Interviewer: The target is a nuclear transport factor 2 family protein from Pseudoxanthomonas: MRLPLLLLLCLLLGNCSCSRKPEPQTDVSATATLPAASERDAQTEDRAALARRQALDAQQQAGLLEAAGALHAYLGDLASGRLDQANARWVGGRPAPVPDDAALRALGPHSMRINTEAPEPLDPDEYPWRSLEIPVRLQASDAQGHVQAWSGWYRLRRKVGNDGWELSSASVRPQLD

The starting design is a 70-residue minibinder: SEELETQAKMFKLLVDMTKNEKIRAEFQKLYDEFMEVKDNVQSPLDELRAIEIFQKGLKGWWEYLNNGGQ

The predicted pose of the binder on its target:
Amino acid sequence: MRLPLLLLLCLLLGNCSCSRKPEPQTDVSATATLPAASERDAQTEDRAALARRQALDAQQQAGLLEAAGALHAYLGDLASGRLDQANARWVGGRPAPVPDDAALRALGPHSMRINTEAPEPLDPDEYPWRSLEIPVRLQASDAQGHVQAWSGWYRLRRKVGNDGWELSSASVRPQLD
Amino acid sequence: SEELETQAKMFKLLVDMTKNEKIRAEFQKLYDEFMEVKDNVQSPLDELRAIEIFQKGLKGWWEYLNNGGQ
């Protein structure tokens, strides 16, 4: 009863050995075409994969730059007294309750030197990143020209449809030293 | 491709955020070049060409921010 199963297994092994070698190797046109076509197809797919990866990386870099630009625009609005425009950059059209930048806003800065550090992902598993924390160091002047150092971070989220960034949270305090 | 359409939106946002009119005109020119290549993509090499123009724009935008841009 098990002898037919062994014969079937032997036939399968025989087929793989016999049918592969003689026919494919004797066809010079097929052999010459296969390596050349396979190499061009592989090169085309390698370039397409490279283009897709570079497009995603460029989207990532552009997104980080857009987020940094949106934060700079927000802080510029604060320094220029454009509070309605500043508030509109927040999710919900008003600053987050806590953590916040209320002390910085209450200063009423007239000018600001803005230093931002590289954005950090809040969810690094999502790529391109859609949620960021941007560390900041600020030198803000009041109406009397007194300069005060501030430090902390701002958090931003990508808007739906990749239509820019909104501020979602902040923690900015006077730097004591 | 969908990636290039997303890059087009991002590129336009960067141009629109540029307050300095001379610098904005330079980014607008790069954006127009990007759109011409993007709208005429026929191969992966054309996609790489579009991405290279976009990356040139990003580099210029980093320099703009480092000079106190808005």
């Amino acid at each position: 009863m098990r002898l037919p199963l062994l014969l079937l297994l032997c036939l399968l092994l025989g087929n793989c050995s016999c049918s592969r070698k003689p026919e494919p190797q004797t066809d010079v046109s097929a052999t010459a075409t296969l390596p050349a076509a396979s190499e061009r197809d592989a090169q085309t797919e390698d370039r397409a994969a490279l283009a897709r990866r570079q497009a995603l990386d460029a989207q990532q870099q552009a997104g980080l730059l857009e987020a940094a630009g949106a934060l700079h625009a927000y802080l510029g609005d604060l320094a220029s007294g454009r509070l309605d425009q500043a508030n509109a950059r927040w999710v919900g059209g008003r600053p987050a309750p806590v953590p916040d930048d209320a002390a910085l806003r209450a200063l009423g800065p007239h000018s600001m030197r803005i230093n931002t550090e590289a954005p950090e992902p809040l969810d690094p598993d999502e790529y391109p990143w859609r949620s960021l924390e941007i560390p900041v160091r600020l030198q803000a002047s009041d109406a009397q020209g007194h300069v005060q150092a501030w430090s902390g971070w701002y958090r931003l989220r990508r808007k739906v449809g990749n239509d820019g960034w909104e501020l979602s949270s902040a923690s900015v305090r006077p730097q004591l030293d | 491709s969908e990636e290039l359409e997303t890059q087009a939106k991002m590129f336009k946002l960067l141009v629109d955020m540029t307050k300095n009119e001379k610098i904005r005109a330079e980014f607008q020119k790069l954006y127009d070049e990007f759109m011409e290549v993007k709208d005429n993509v026929q191969s992966p090499l054309d996609e790489l060409r579009a991405i290279e123009i976009f990356q040139k724009g990003l580099k210029g935008w980093w320099e703009y921010l480092n000079n106190g841009g808005q």

Where do they meet?

Designer: The binder's first and third helices lie along a helical, alanine-rich stretch of the target, roughly from Arg47 to His72, with the target's Asp163 loop alongside. All structures and outcomes here are computed predictions, and none is an experimental measurement. Each round is compared with the parent, the best design so far.

Interviewer: Round one is W62Q. The binder's Trp62, in helix three, rests on the target's Leu65. What happens?

Designer: The replacement is predicted to diminish binding, and no reliable pose emerges. This parent may depend on the large ring to stay seated.

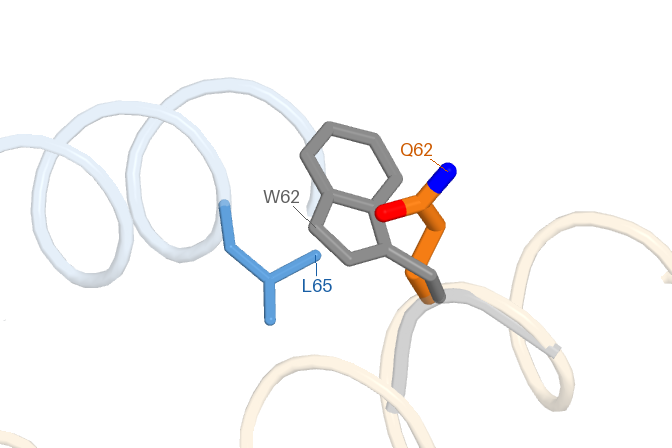
W62Q is overlaid on the parent's pose near target Leu65, with the old side chain gray, the new one orange and the target blue. Here and below, any dashes link polar atoms that lie close in one sampled model; only those that persist from model to model count as bonds in the text.

Interviewer: What about I51H/W62Y? It changes that tryptophan along with Ile51, which meets target Ala51, Gln54 and Ala55 from the same helix.

Designer: Predicted binding diminishes, and the binder's placement is uncertain. Polar histidine may suit the alanine surface poorly, but either replacement could be responsible.

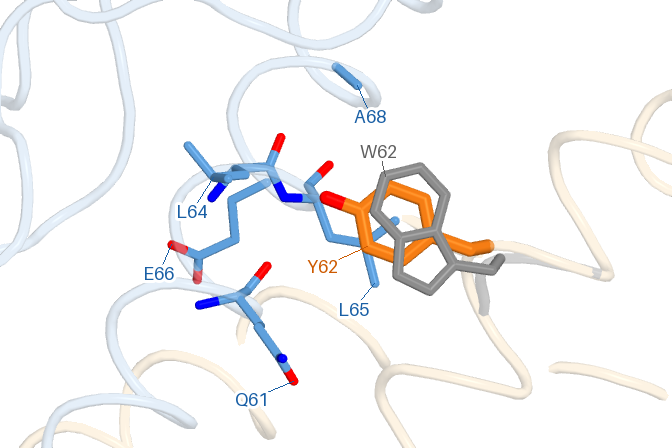
W62Y is overlaid on the parent's pose near target Gln61, Leu65 and Ala68.

Interviewer: Next is Q7V/L48Y. Gln7, in helix one, hydrogen-bonds to the backbone of target Ala55, while Leu48, in helix three, touches target Leu50 and Ala51.

Designer: Together they are predicted to diminish binding. There is no dependable structure, though valine cannot make that side-chain hydrogen bond and tyrosine might crowd the site.

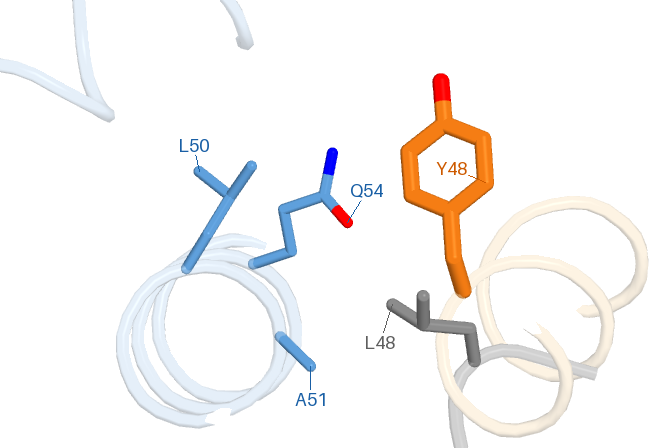
L48Y is shown with target Leu50, Ala51 and Gln54.

Interviewer: And W61F, at another helix-three tryptophan lying against target Leu65?

Designer: Predicted binding is about unchanged, so the parent stays. Phenylalanine keeps that contact, suggesting a smaller ring suffices, although binder Glu3 loses its backbone hydrogen bond to target Gln59.

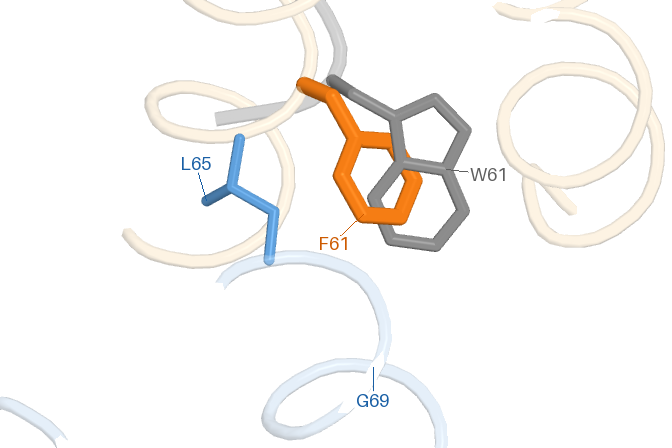
W61F is shown with target Leu65 and Gly69.

Interviewer: How does L48H fare, changing only the leucine on target Leu50 and Ala51?

Designer: It is predicted to diminish binding, leaving the pose unresolved. Those nonpolar neighbors probably prefer leucine to a polar ring.

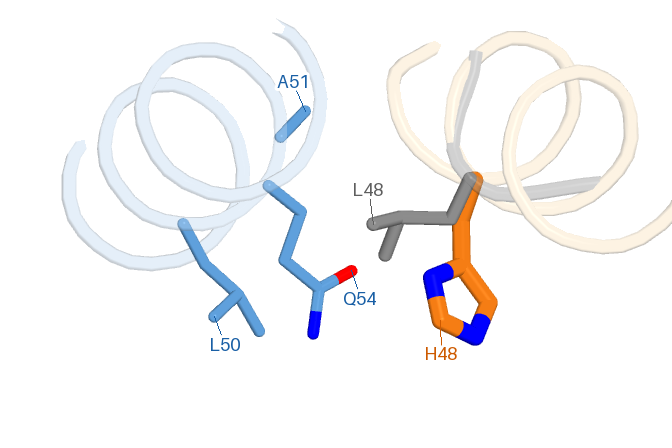
L48H is overlaid on the parent's pose near target Leu50, Ala51 and Gln54.

Interviewer: Consider K9L/F54A. Lys9, in helix one, only grazes target Gly161 and Asp163, and Phe54, in helix three, covers target Ala58 and Ala62.

Designer: Diminished binding is the prediction, with no trustworthy placement. Removing the ring could leave a gap over the alanines, but the pair doesn't isolate that effect.

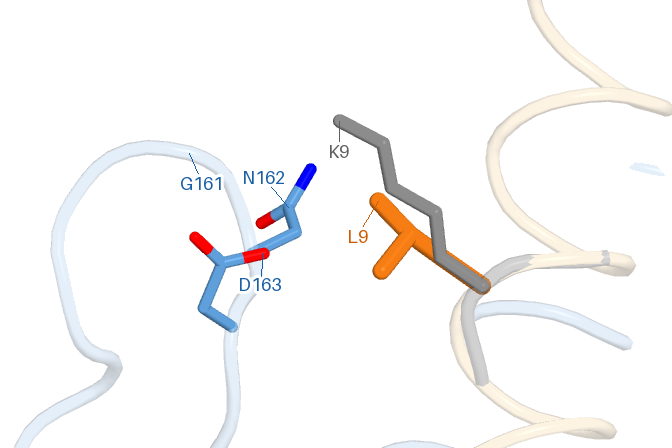
K9L is overlaid on the parent's pose near target Gly161, Asn162 and Asp163.

Interviewer: What of L14Q/L65P? Binder Leu14 contacts target Leu65 and Glu66, and the binder's own Leu65 meets target His72.

Designer: This pair is predicted to diminish binding, and its contacts are uncertain. Glutamine makes a helix-one contact polar and proline tends to break helices, so both are plausible causes.

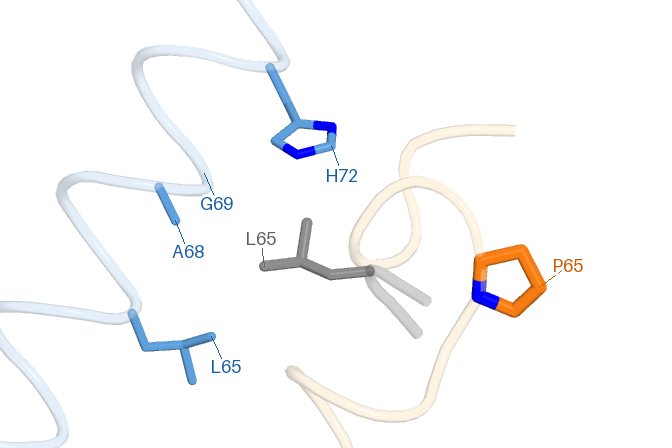
L65P is overlaid on the parent's pose near target Ala68, Gly69 and His72.

Interviewer: P44L/L65E changes that same leucine beside target His72, plus Pro44, which sits early in helix three against target Arg47 and Ala48.

Designer: Binding is expected to diminish, and no clear arrangement appears. Proline may help start the helix, or glutamate may be too polar for the leucine's place.

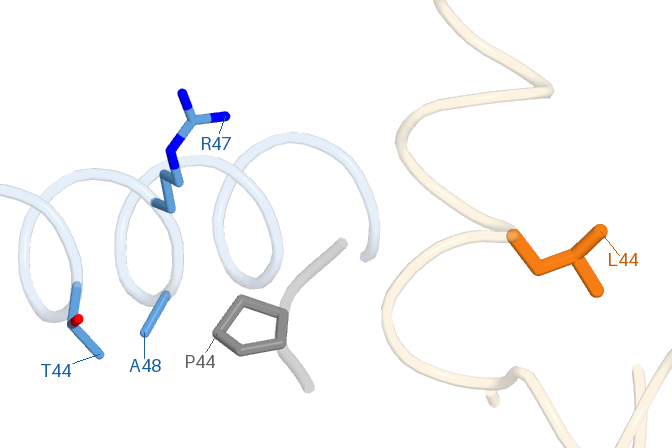
P44L is overlaid on the parent's pose near target Thr44, Arg47 and Ala48.

Interviewer: Then K9N/L13A? Lys9 skims the target's loop, and Leu13, a turn further along, leans on target Glu66 and Asp163.

Designer: Modelled binding holds about level, and the parent is kept. The pose shifts, Asn9 has no lasting contact, and Ala13 just brushes target Glu66. Binder Met10 loses that glutamate, while binder Leu65 gains target Ala68. Leucine at 13 seems to contribute little.

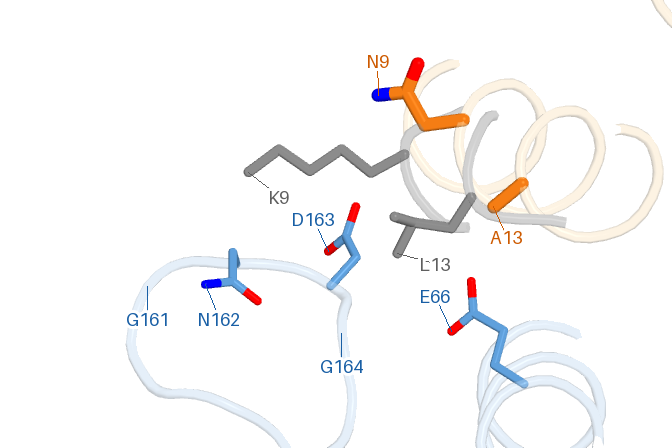
K9N/L13A is shown with target Glu66, Gly161 and Asp163.

Interviewer: What does E3M do? Glu3, early in helix one, touches target Ala55 and has a backbone hydrogen bond to target Gln59.

Designer: It is predicted to diminish binding. Without a credible pose, the contacts cannot say why, although glutamate near a helix's start often stabilizes it.

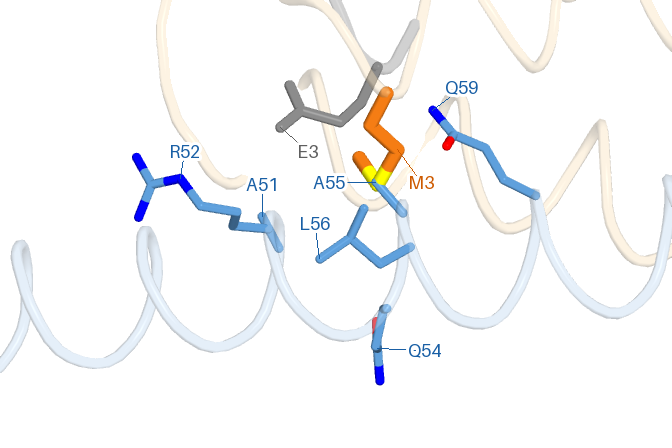
E3M is overlaid on the parent's pose near target Ala55 and Gln59.

Interviewer: And K9E/W61F, at the lysine near target Asp163 and the tryptophan on target Leu65?

Designer: Computed binding diminishes, with no settled placement. Since W61F alone is neutral, suspicion falls on Glu9, which the target's aspartate may repel.

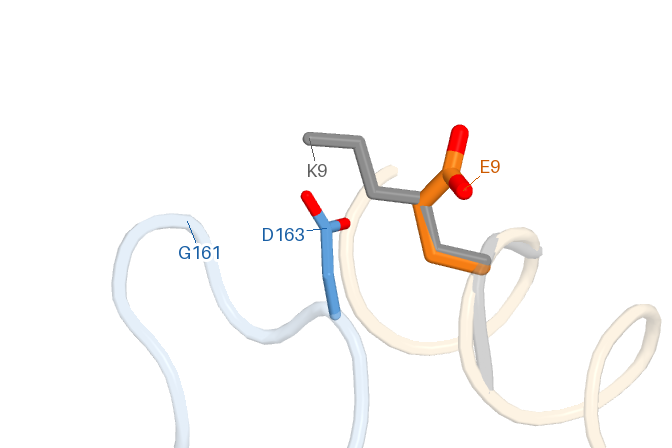
K9E is overlaid on the parent's pose near target Gly161 and Asp163.

Interviewer: How about L13K, at the leucine lying against target Glu66 and Asp163?

Designer: It is predicted to boost binding greatly and becomes the parent. Lys13 still lies against Glu66 and adds a salt bridge to it, so a positive charge probably suits this acidic patch. Binder Leu58 and Leu65 pick up target Ala58 and Ala68, respectively, while binder Glu3 loses its hydrogen bond and Met10 its contact with target Glu66.

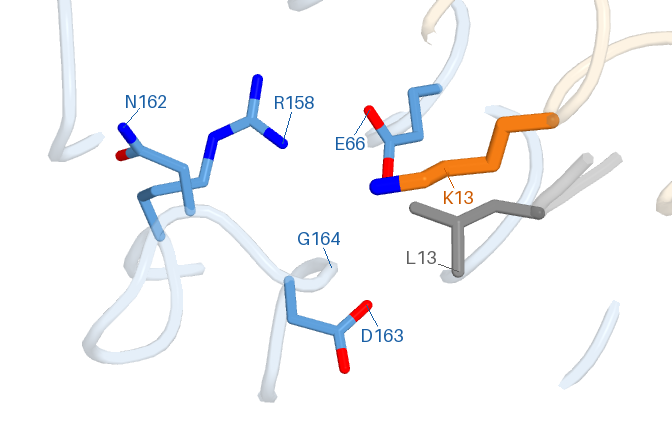
L13K is shown with target Glu66, Arg158 and Asp163.

Interviewer: E52N/Q55F falls in helix three. Glu52 has no stable target contact, and Gln55 lightly touches target Gln54 and Ala58. What follows?

Designer: Binding is predicted to diminish sharply, so neither is kept. Asn52 stays uninvolved, while Phe55 settles on target Asp57 and Ala58. Meanwhile, binder Leu58 loses target Ala58, and binder Gln7 loses target Gln59. The ring may displace better packing, though the lost charge at 52 could also matter.

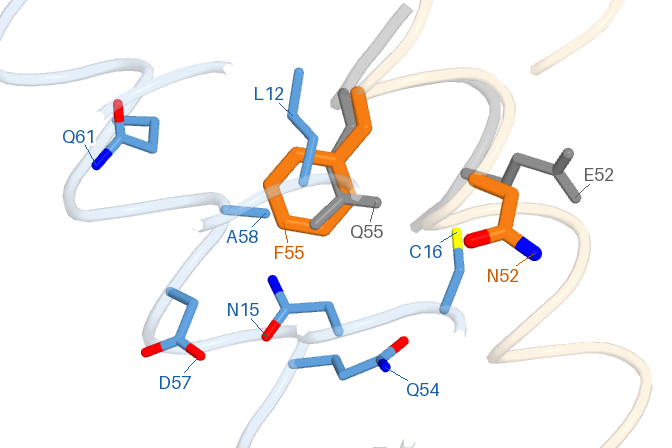
E52N/Q55F is shown with target Gln54, Asp57 and Ala58.

Interviewer: W62Q returns, now alongside Lys13, again replacing a tryptophan on target Leu65. How does it fare?

Designer: Here it is predicted to boost binding, and it is carried forward. Gln62 keeps that contact, the pose shifts, and binder Glu3 regains its backbone hydrogen bond to target Gln59. Perhaps Lys13 anchors the binder well enough that a smaller side chain lets it resettle.

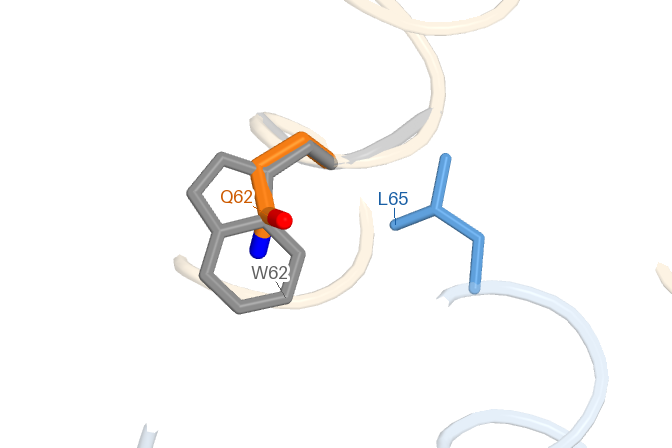
W62Q is shown near target Leu65, with the old binder overlaid on the new pose.

Interviewer: What about W61Y/G68D? In this parent, Trp61 touches target Leu65 and Gly69, and Gly68, at the end of helix three, grazes target His72.

Designer: The pair boosts predicted binding and gives the new parent. Tyr61 stays on target Leu65, while Asp68 makes no persistent contact. Binder Gln7 gains a hydrogen bond to target Gln59 as Glu3 loses its own, and binder Leu65 reaches target Gly69. The fit may improve overall, but neither replacement can be credited alone.

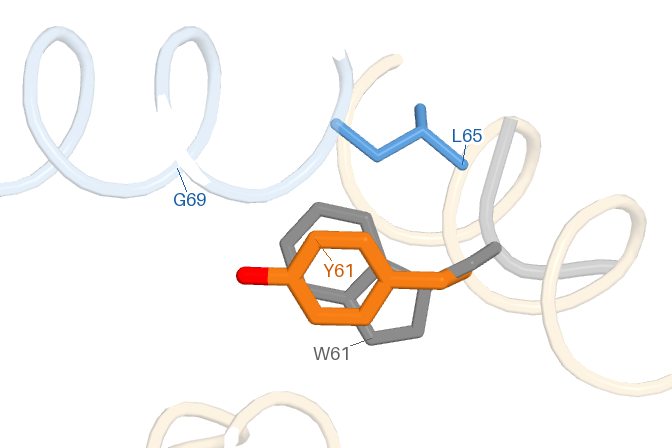
W61Y is shown with target Leu65 and Gly69.

Interviewer: And K13R? Lys13 now forms salt bridges with both target Glu66 and Asp163.

Designer: Arginine is predicted to diminish binding, so lysine stays. Arg13 keeps the Glu66 bridge and hydrogen-bonds to the backbone of target Asn162, but touches Asp163 without bridging and comes close to target Arg158. Binder Gln7 also loses its hydrogen bond. The missing bridge and nearby like charge probably outweigh the gain.

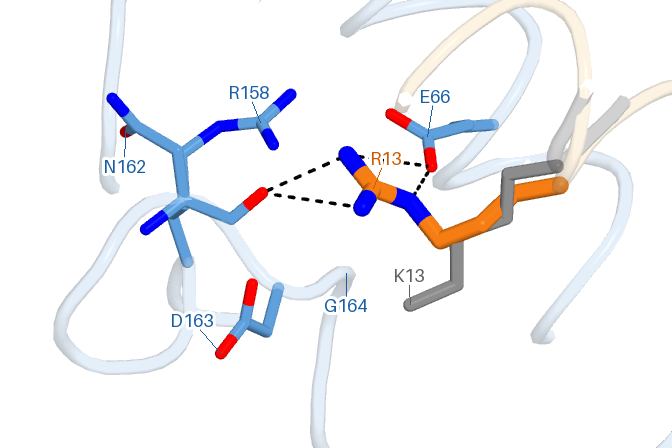
K13R is shown with target Glu66, Arg158, Asn162 and Asp163.

Interviewer: Which design comes out best overall?

Designer: The one carrying L13K/W61Y/W62Q/G68D, predicted to bind far better than the start and with a confidently modelled interface: SEELETQAKMFKKLVDMTKNEKIRAEFQKLYDEFMEVKDNVQSPLDELRAIEIFQKGLKGYQEYLNNDGQ

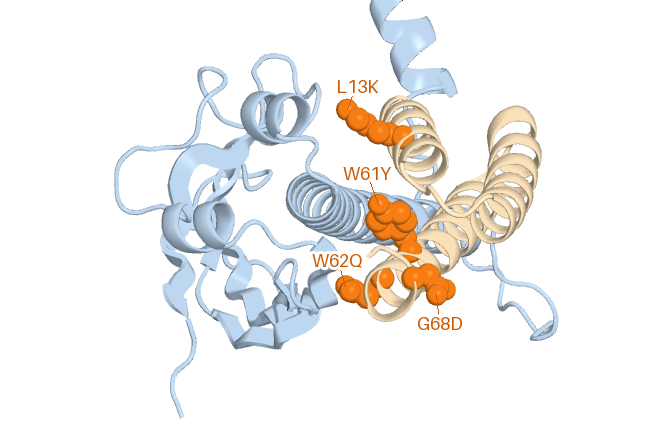
The final complex has the target in pale blue and the binder in pale orange, with side chains that differ from the start as orange spheres.

Interviewer: So what does this target want from a binder?

Designer: The predictions favor lysine at binder position 13, facing target Glu66 and Asp163, over leucine or arginine. They also favor a largely nonpolar face along the target's helical stretch. Met10, Leu14 and Met17 supply it in helix one, and Pro44, Leu48, Ile51, Phe54, Leu58 and Leu65 in helix three, though only Leu48 among these is varied alone. Glu3 is worth keeping, and Gln7 offers a hydrogen bond to target Gln59.

Against the target's Leu65, the favored combination is an aromatic ring at 61, best seen as tyrosine accompanied by Asp68, and glutamine at 62, provided Lys13 is present. The predictions argue against histidine at 48, methionine at 3 and probably an acid at 9. With less certainty, because the replacements come in pairs, they also discourage a bulky ring at 55, proline at 65, and shrinking or adding charge to the nonpolar face.